Engineer: The target is an Hpt domain-containing protein from Bdellovibrionota, and the binder is an antibody Fv.
Target sequence: MKKMTIRIPSEMADIAPAYLEKRKRDLEGLKDALNRKDFEFISKLAHKTKGTAGGYGFTEMGNLAKALELAAKSGNYAETDEAFGHFHCHVESVEIEAQRFMSGTPRKV
Starting design, numbered sequentially along each chain, with H: for heavy, L: for light and no prefix for target residues: VH: QVQLVQSGAEVKKPGASVKVSCKASGYNFIKSSTHWVRQAPGQRLEWMGDILVLDGETGYNQKFKGRVTITRDTSASTAYMELSSLRSEDTAVYYCARFVWFVFRSWGQGTLVTVSS VL: DIVMTQSPLSLPVTPGEPASISCRSRQSLQDSSGNNYFAWYLQKPGQSPQLLIYKASNRESGVPDRFSGSGSGTDFTLKISRVEAEDVGVYYCFQSKHGVLTFGGGTKLEIK

Predicted complex (target, then binder):
């Protein structure tokens, strides 16, 4: 899997690692739920991740959670399996670092 | 100065509940994560769970899920851990800790909870 | 849960002598960038744990330079170049890469 480094705002330094850890822990439960075809569990957890991930600096995770929620709501195993695969791959490969200023100083007007 | 100040020692009977407080200062409590770790006498440190203060999301060690409840009061900069249905093996020192960049960088002083008949 | 195994369990040391503590994880704690989600804590008698080393080899601010960490993946070592009386306590390794966050069983360092 390709590594994906996400730069987060420095103000989120105290919380974003803990948020990411929770999402990594969700993966086993989501896989088990998919195997049981428990689409309600998957949609609820994906909905929560969709609503929260962007605020912690994980925009793409939120987008993939939206896709997973939609697939689970359809009750279609093949669609949900595919959406979970994308979500799982992303969450497993995410690494974080503090956001830095761009080179050069922005002009204030 | 970063500080985590916990409530005082407690003595409980089996079957009771205990609620330990952890008051934070010296950092942005709302944009932080507070974790709870316990240590029974002579035993290793054991992670119990955590709370993302901003939205209140908790996570629990499955060993304790169903008996542990972690909450916070953002206006008081205080996190809480409640452990129910206490047993003698729950006798331990309970710590709160601030999780930053994948490590516990600040710890409360610990709260001894003794469970005896 | 990821088992973290420390050795030795007890480490009596003469002041001024070196000490070495090992920790082994059942699974790799290293990410694709080479970062290790591994730390060392010291719990002095009657005190809360304190962070010594993060990311396997980085000293936390205020930790004396006689402490050094090394290792990667599954095998990690804490070294104290010259043990001092204030180093007495229990040393714990810790992982934050996998699942439930876990600590090692501890190594009790004592002055003999």
């Amino acid at each position: 899997m390709k590594k994906m480094t996400i730069r987060i705002p420095s103000e989120m330094a105290d919380i974003a690692p803990a948020y990411l850890e929770k999402r990594k822990r969700d993966l086993e439960g989501l896989k088990d739920a998919l195997n049981r075809k428990d689409f309600e569990f998957i949609s609820k957890l994906a909905h929560k991740t969709k609503g929260t991930a962007g605020g912690y600096g994980f925009t793409e995770m939120g987008n993939l959670a939206k896709a997973l929620e939609l697939a689970a709501k359809s009750g279609n195993y093949a669609e949900t399996d595919e959406a979970f695969g994308h979500f799982h791959c992303h969450v497993e490969s995410v690494e974080i670092e503090a956001q830095r200023f761009m080179s050069g100083t922005p002009r204030k007007v | 100065q970063v500080q985590l100040v916990q409530s005082g020692a407690e003595v409980k009977k089996p079957g009771a509940s205990v609620k330990v407080s952890c008051k934070a200062s010296g950092y942005n409590f709302i944009k932080s994560s507070t974790h709870w770790v316990r240590q029974a006498p002579g035993q290793r440190l054991e992670w119990m769970g955590d709370i993302l203060v901003l939205d209140g999301e908790t996570g629990y060690n499955q060993k304790f899920k169903g008996r542990v409840t972690i909450t916070r009061d953002t206006s008081a900069s205080t996190a809480y851990m409640e452990l129910s249905s206490l047993r003698s093996e729950d006798t331990a020192v309970y710590y709160c800790a601030r999780f930053v960049w994948f490590v516990f960088r600040s710890w409360g002083q610990g709260t001894l909870v003794t469970v005896s008949s | 849960d990821i088992v973290m195994t420390q050795s030795p369990l007890s480490l009596p040391v003469t002041p001024g002598e070196p000490a070495s503590i090992s920790c082994r994880s059942r699974q790799s704690l290293q990410d694709s960038s080479g970062n290790n989600y591994f730390a060392w804590y010291l719990q002095k008698p009657g005190q809360s744990p304190q962070l010594l080393i993060y990311k396997a080899s980085n000293r936390e601010s205020g930790v004396p330079d006689r402490f050094s960490g090394s290792g990667s993946g599954t095998d990690f070592t804490l070294k104290i170049s010259r043990v001092e009386a204030e180093d007495v306590g229990v040393y714990y390794c810790f992982q934050s890469k996998h699942g439930v966050l876990t600590f090692g069983g501890g190594t009790k360092l004592e002055i003999k």
Both the structures and the verdicts on binding here come from computation; nothing has been measured.

Engineer: The first trial makes two mutations: alanine in place of H:Ser32, in CDR-H1, and aspartate in place of H:Leu52, in CDR-H2. The serine only brushes Asp14 and Ile15, while the leucine packs against Ile15, Ala18, Tyr19, Lys22 and Tyr56. Would the binder be expected to hold the target more firmly?

Analyst: No, far less firmly, by prediction, so the starting design remains the working design. The model finds no placement it trusts, so no new contacts can be read. A likely reason is that aspartate brings charge into a largely greasy spot, but the two mutations are not separated.

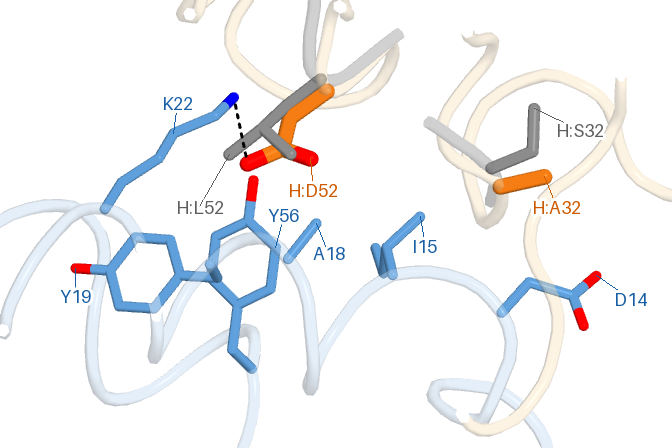
Close-up of alanine in place of H:Ser32 and aspartate in place of H:Leu52, near Asp14, Ile15, Ala18, Tyr19, Lys22 and Tyr56; old side chains are gray, new ones orange and target residues blue. In every panel, a dashed line is a polar contact in that particular model; only those that persist from model to model count as bonds in the text.

Engineer: Next, isoleucine in place of H:Phe102, in CDR-H3, where the ring rests on Pro17. Should this variant be considered a predicted downgrade from the working design?

Analyst: No, essentially a lateral move in the predictions, and it is not carried forward. Isoleucine keeps no lasting contact, and the binder settles differently. H:Leu52 leaves Ile15 and Ala18, and H:Glu57 loses its salt bridge with Lys48, while H:Trp101 gains a backbone-to-backbone hydrogen bond with Asp14. Perhaps these changes offset one another.

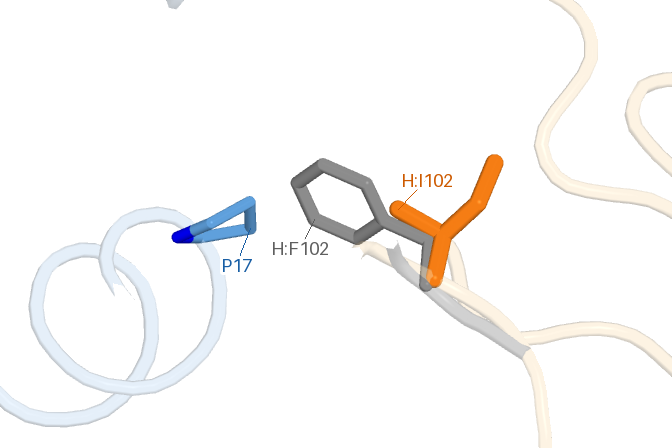
Close-up of isoleucine in place of H:Phe102, near Pro17, with the old binder laid onto the new pose.

Engineer: Now isoleucine in place of H:Leu52, the residue packed among Ile15, Ala18, Tyr19, Lys22 and Tyr56. Up, down or flat for predicted binding?

Analyst: Down, so leucine stays. Isoleucine touches the same five residues, and the one listed loss is L:Ser33's packing on Lys3. The two side chains are equally greasy and differ only in shape, so shape may matter here, though the contacts don't settle it.

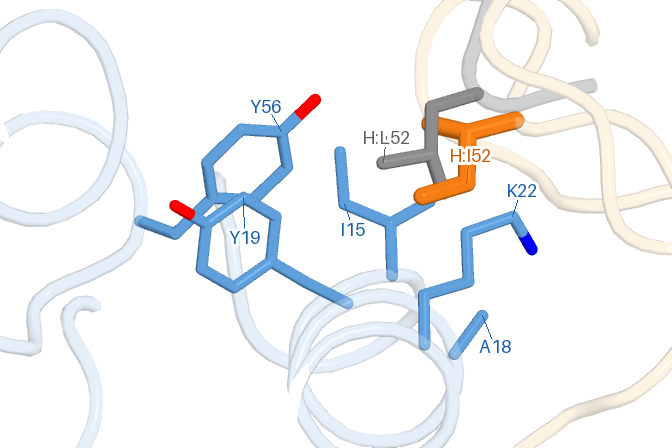
Close-up of isoleucine in place of H:Leu52, near Ile15, Ala18, Tyr19, Lys22 and Tyr56.

Engineer: The next trial pairs tyrosine in place of H:Leu54, in CDR-H2, with methionine in place of L:Ser32, in CDR-L1. The leucine packs on Tyr56; the serine has no lasting contact. Is the pair predicted to grip the target more firmly?

Analyst: Yes, more firmly, and both mutations enter the working design. H:Tyr54 still packs on Tyr56, while L:Met32 reaches Met1, Cys89, Glu92 and Ser93. L:Leu101 also gains packing on Arg25. The longer, greasier methionine probably covers surface that serine leaves open, but this trial alone cannot divide the credit.

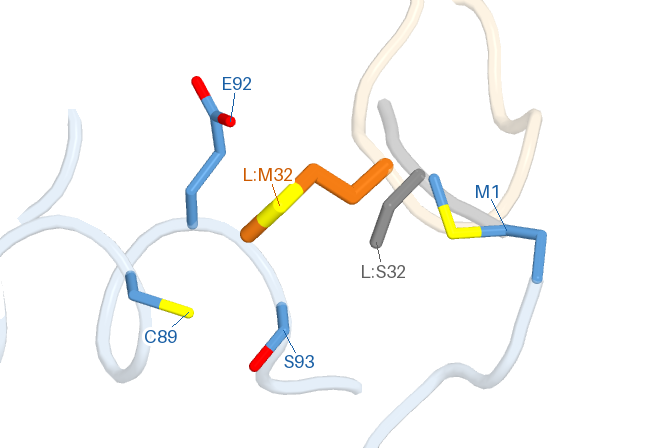
Close-up of methionine in place of L:Ser32, near Met1, Cys89, Glu92 and Ser93, with the old binder laid onto the new pose.

Engineer: From that design, take glutamate in place of H:Arg105, in CDR-H3, with tyrosine in place of L:Asp31, in CDR-L1. The arginine has no lasting contact and the aspartate just grazes Glu92. Is this a predicted downgrade?

Analyst: Yes, a downgrade; neither mutation is kept. H:Glu105 still touches nothing lastingly, while L:Tyr31 packs on Lys24 and Glu92. H:Arg98 gains a salt bridge with Asp14, H:Trp101 packs on Ala13 and L:Met32 on Lys2. Against that, L:Met32 leaves Glu92 and L:Leu101 leaves Arg25. The contacts don't explain the verdict, and the mutations came together.

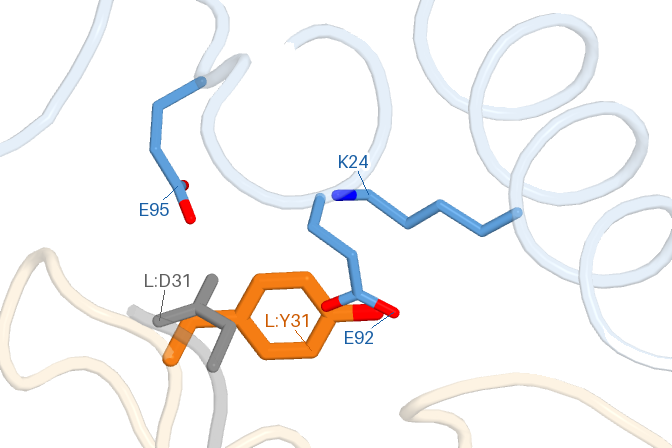
Close-up of tyrosine in place of L:Asp31, near Lys24, Glu92 and Glu95.

Engineer: Then serine in place of L:Met32, which packs on Met1, Cys89, Glu92 and Ser93, with H:Tyr54 left alone. Up, down or flat?

Analyst: Down, in the predictions, so methionine stays. L:Ser32 makes a hydrogen bond to Glu95 but gives up the methionine's packing. L:Asn35 loses its hydrogen bond to Glu95, and L:Leu101 leaves Arg25. The smaller side chain probably covers too little. This isolates methionine as helpful alongside H:Tyr54; the tyrosine's own share remains unknown.

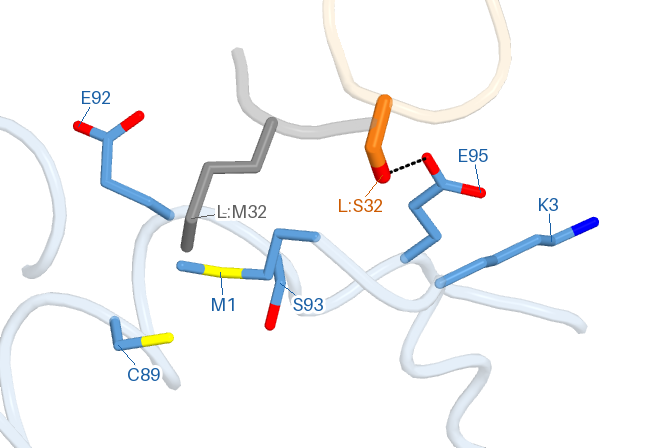
Close-up of serine in place of L:Met32, near Met1, Lys3, Cys89, Glu92, Ser93 and Glu95.

Engineer: Next comes serine in place of L:Gln30, a CDR-L1 residue with no lasting contact. Would the binder be expected to hold on more firmly?

Analyst: No, about as firmly as before, by prediction, and glutamine remains. Serine makes no lasting contact either. Elsewhere H:Lys31 gains a salt bridge with Asp14, while L:Asn35 loses its hydrogen bond to Glu95. With neither side chain engaged, a small effect is unsurprising.

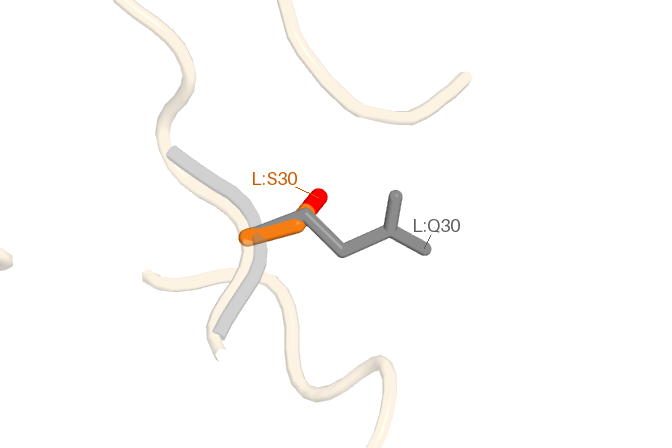
Close-up of serine in place of L:Gln30, with the old binder laid onto the new pose and no target residue close enough to be drawn.

Engineer: Another pair: tyrosine in place of H:Phe102 and arginine in place of L:Gly34, in CDR-L1. In the working design the phenylalanine packs on Glu21 and Lys24; the glycine has no lasting contact. Is this variant a predicted downgrade?

Analyst: Yes, a downgrade, and both are dropped. The binder shifts: H:Tyr102 lands on Pro17, and L:Arg34 finds no lasting partner. H:Arg98 gains a salt bridge with Asp14 and H:Trp101 packs on Ala13, but H:Leu52 leaves Tyr56, H:Phe99 leaves Glu21 and L:Ser33 leaves Lys3. Swapping glycine for a large, charged residue may disturb the loop, though the trial can't assign blame.

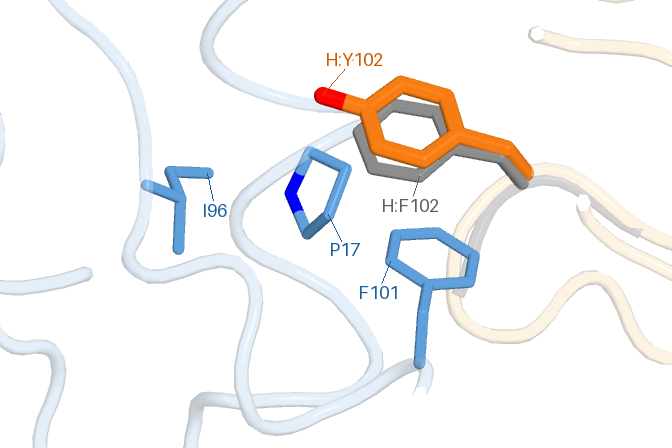
Close-up of tyrosine in place of H:Phe102, near Pro17, Ile96 and Phe101, with the old binder laid onto the new pose.

Engineer: Now tyrosine in place of H:Trp101, in CDR-H3, which packs on Pro17, Lys108 and Val109. Up, down or flat?

Analyst: Flat, as predicted, so tryptophan stays. Tyrosine keeps Pro17 but loses Lys108 and Val109. An aromatic ring on the proline may be what counts, with the other two contacts adding little.

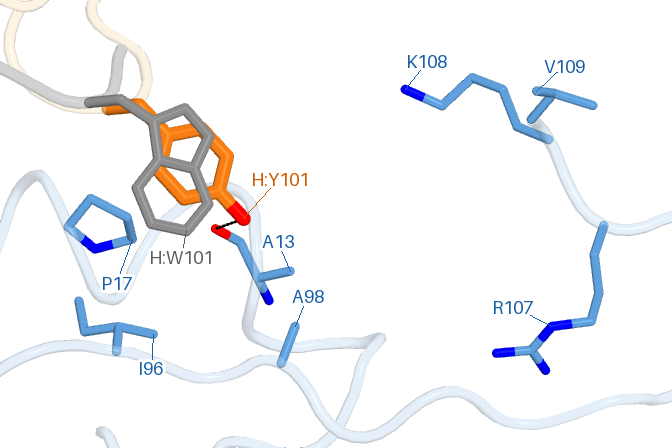
Close-up of tyrosine in place of H:Trp101, near Ala13, Pro17, Ile96, Ala98, Arg107, Lys108 and Val109.

Engineer: Next, phenylalanine in place of L:Tyr37, in CDR-L1, whose only contact is a marginal one with Lys24. Is a firmer hold predicted?

Analyst: No, about the same hold, and tyrosine remains. Phenylalanine has no lasting target contact. The mutation removes only a hydroxyl group, which seems to contribute little here.

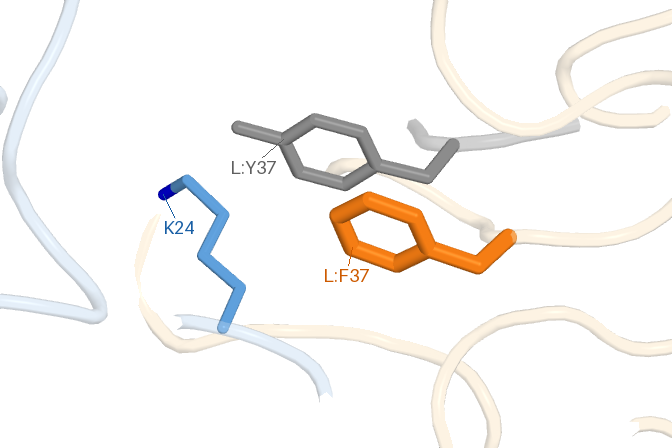
Close-up of phenylalanine in place of L:Tyr37, near Lys24.

Engineer: Then tyrosine in place of H:Asp50, in CDR-H2, which forms salt bridges with Lys22 and Arg25. Does the modelling call this a downgrade?

Analyst: Yes, a large one, so aspartate stays. No trustworthy placement emerges, and the new contacts are unknown. The probable reason is charge: tyrosine cannot supply the negative partner that both basic residues have in aspartate.

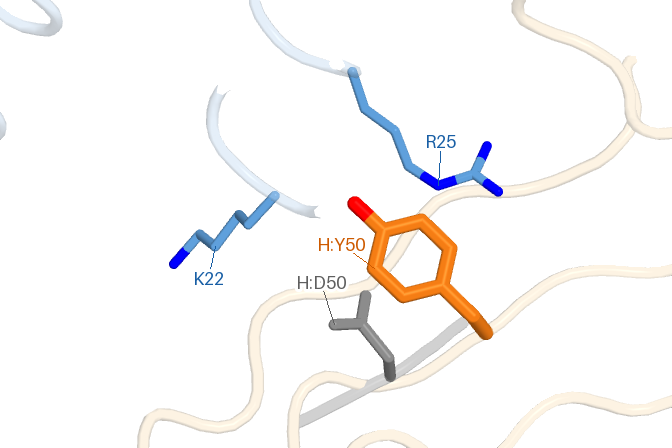
Close-up of tyrosine in place of H:Asp50, near Lys22 and Arg25.

Engineer: Now tryptophan in place of L:Asn35, in CDR-L1, which hydrogen-bonds to Glu95. Up, down or flat for predicted binding?

Analyst: Down, and asparagine is retained. Tryptophan makes no lasting contact. Losing the hydrogen bond may not be the whole story, since the serine mutation at L:Gln30 also lost it and came out level. Tryptophan's bulk is a plausible culprit.

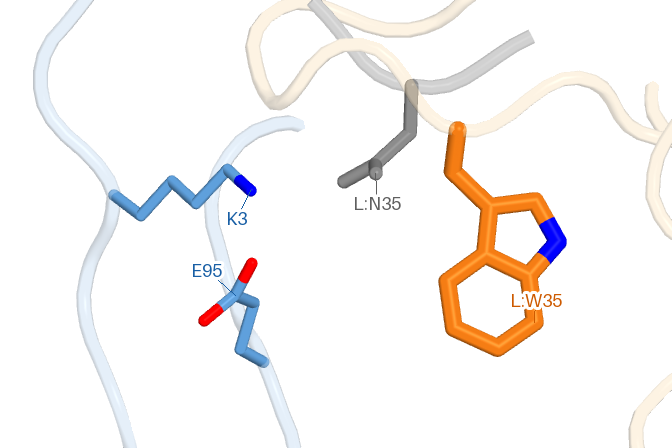
Close-up of tryptophan in place of L:Asn35, near Lys3 and Glu95.

Engineer: The next trial puts tyrosine in place of H:Asp55 and methionine in place of H:Glu57, both in CDR-H2. The aspartate hydrogen-bonds to Tyr56; the glutamate packs on Lys22 and forms salt bridges with Arg23 and Lys48. Would this pair be expected to bind more firmly?

Analyst: No, far less firmly, by prediction, and neither is adopted. Again the model offers no reliable placement to read contacts from. Removing two negative charges beside a basic patch is the likely problem, although the share of each is unresolved.

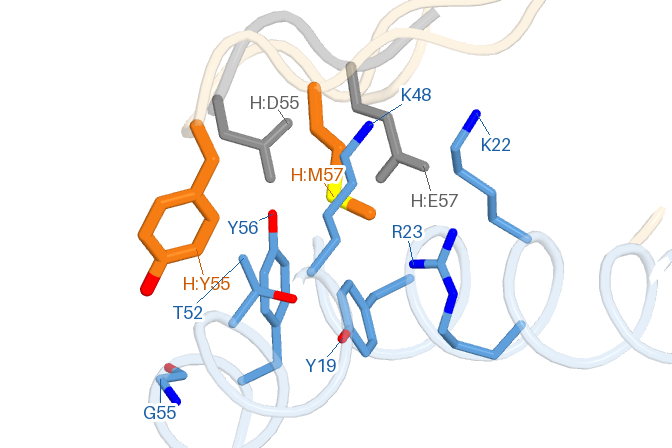
Close-up of tyrosine in place of H:Asp55 and methionine in place of H:Glu57, near Tyr19, Lys22, Arg23, Lys48, Thr52, Gly55 and Tyr56.

Engineer: Next, serine in place of L:Met32 again, now with proline in place of L:Val100, in CDR-L3. The methionine packs on Met1, Cys89, Glu92 and Ser93; the valine touches nothing lastingly. A predicted downgrade?

Analyst: Yes, a downgrade, so both original residues stay. L:Ser32 keeps only Met1, L:Pro100 has no lasting contact, and L:Leu101 leaves Arg25. The loss of methionine's packing fits the earlier serine result, but the proline's own effect is hidden.

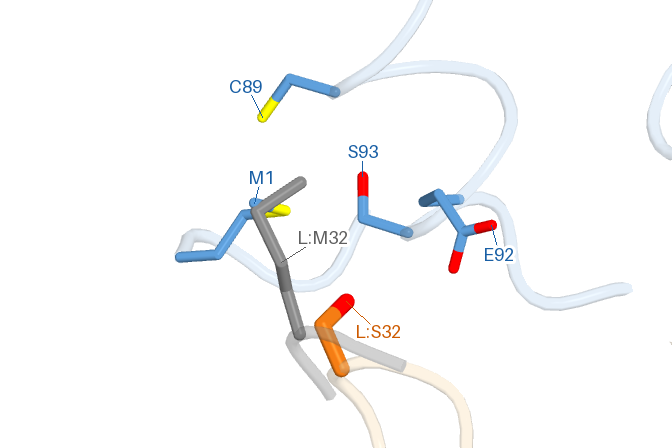
Close-up of serine in place of L:Met32, near Met1, Cys89, Glu92 and Ser93.

Engineer: Isoleucine in place of H:Leu52 returns, this time in the working design, where leucine packs on Ala18, Tyr19, Lys22 and Tyr56. Up, down or flat?

Analyst: Down, the predictions say, and leucine stays. Isoleucine meets the same four residues. H:Tyr54 gains packing on Met12, while L:Leu101 leaves Arg25. As before, the side chain's shape is a possible reason that the contacts cannot confirm.

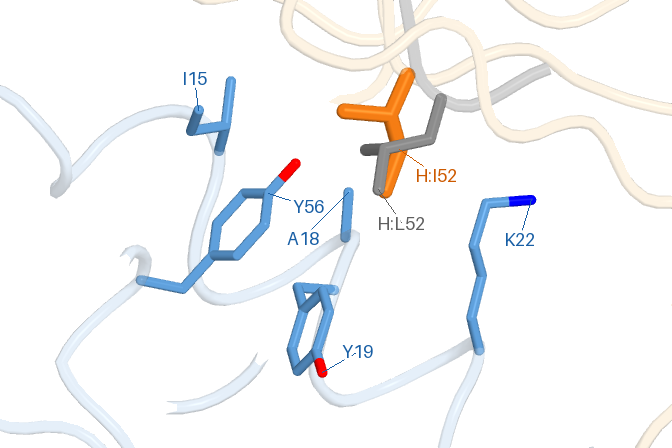
Close-up of isoleucine in place of H:Leu52, near Ile15, Ala18, Tyr19, Lys22 and Tyr56.

Engineer: Now threonine in place of L:Lys97, in CDR-L3, which has a salt bridge with Glu92. Is the binder predicted to hold more firmly?

Analyst: Yes, more firmly, and threonine joins the working design. It sits only at the edge of contact with Lys24. L:Met32 gains a backbone-to-backbone hydrogen bond with Glu92 and L:Ser33 packs on Ser93, while L:Leu101 leaves Arg25. Removing a positive charge near Lys24 may outweigh the lost salt bridge.

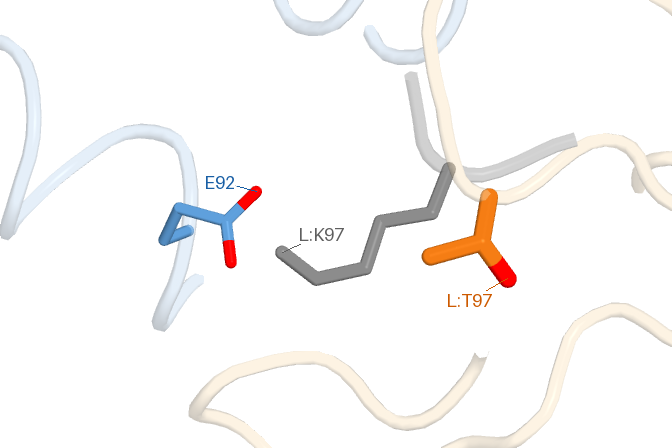
Close-up of threonine in place of L:Lys97, near Glu92.

Engineer: From there, proline in place of L:Val100, alone this time. The valine still has no lasting target contact. Is it a predicted downgrade?

Analyst: No, an upgrade, and proline is carried forward. It makes no lasting contact either, and no other contact changes, so the interface doesn't explain the gain.

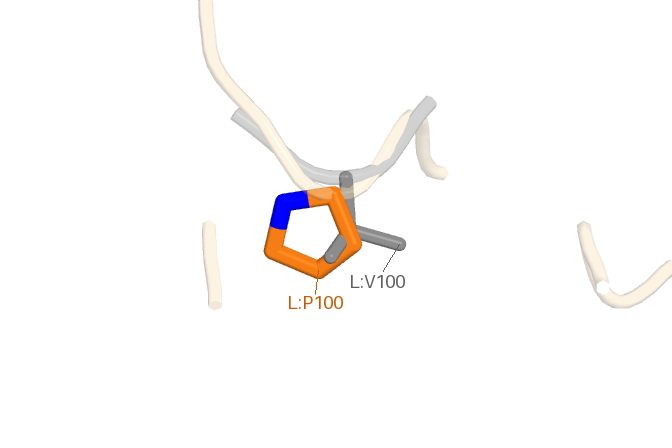
Close-up of proline in place of L:Val100, with no target residue close enough to be drawn.

Engineer: Next, arginine in place of L:Tyr37 with leucine in place of L:Phe38, both in CDR-L1. The tyrosine barely reaches Lys24, and the phenylalanine has no lasting contact. Up, down or flat?

Analyst: Down, and by a wide margin in the predictions, so neither is kept. L:Arg37 only skirts Val109, and L:Leu38 contacts nothing lastingly. L:Met32 gains Met1, but H:Lys31 loses its hydrogen bond to the backbone of Glu11, H:Tyr54 leaves Ile15 and H:Phe102 leaves Leu20. Adding positive charge near Lys24 may hurt, but the pair isn't separated.

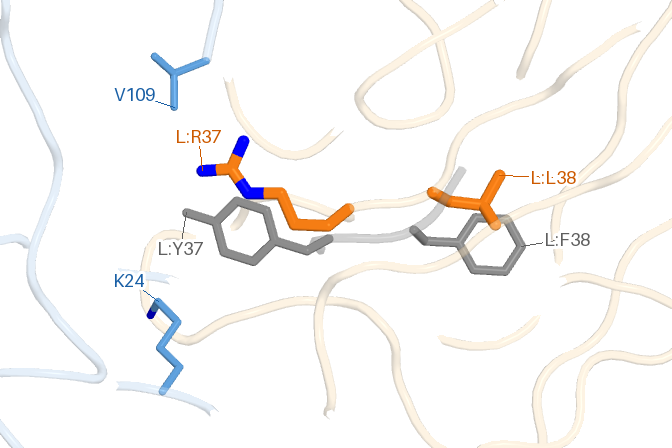
Close-up of arginine in place of L:Tyr37 and leucine in place of L:Phe38, near Lys24 and Val109.

Engineer: Which design finishes best, then?

Analyst: The one with H:Tyr54, L:Met32, L:Thr97 and L:Pro100, predicted to bind far better than the start.
Final design: VH: QVQLVQSGAEVKKPGASVKVSCKASGYNFIKSSTHWVRQAPGQRLEWMGDILVYDGETGYNQKFKGRVTITRDTSASTAYMELSSLRSEDTAVYYCARFVWFVFRSWGQGTLVTVSS VL: DIVMTQSPLSLPVTPGEPASISCRSRQSLQDMSGNNYFAWYLQKPGQSPQLLIYKASNRESGVPDRFSGSGSGTDFTLKISRVEAEDVGVYYCFQSTHGPLTFGGGTKLEIK

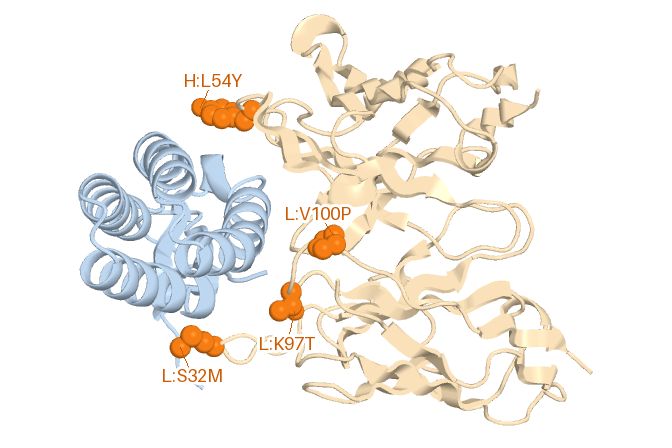
The whole final complex, with the target pale blue, the binder pale orange and the side chains that differ from the start shown as orange spheres.

Engineer: What does this target want from a binder?

Analyst: The predictions favor acids in CDR-H2 facing the basic patch. H:Asp50 pairs with Lys22 and Arg25, and H:Glu57 with Arg23 and Lys48, while H:Asp55 hydrogen-bonds to Tyr56. Replacing H:Asp50 alone is heavily penalized; so is replacing the other two, though only together.

Between those acids, H:52 needs a greasy side chain, and leucine specifically: isoleucine loses twice, and aspartate fares far worse alongside a second mutation. H:Tyr54 works on Tyr56, but its benefit over leucine is never isolated.

In CDR-H3, an aromatic at H:101 suits Pro17, and tyrosine does about as well as tryptophan. H:102 looks tolerant of isoleucine in the starting design; tyrosine there was tested only beside a mutation at L:34.

On the light chain, L:32 wants methionine's greasy reach toward Cys89 and Glu92, since serine loses both times. Threonine beats lysine at L:97, and proline helps at L:100 for reasons the contacts don't show. Avoid tryptophan at L:35, and be wary of arginine at L:37, where phenylalanine is harmless.

Finally, don't judge a design by contact lists alone: L:Leu101 loses Arg25 in better and worse variants alike.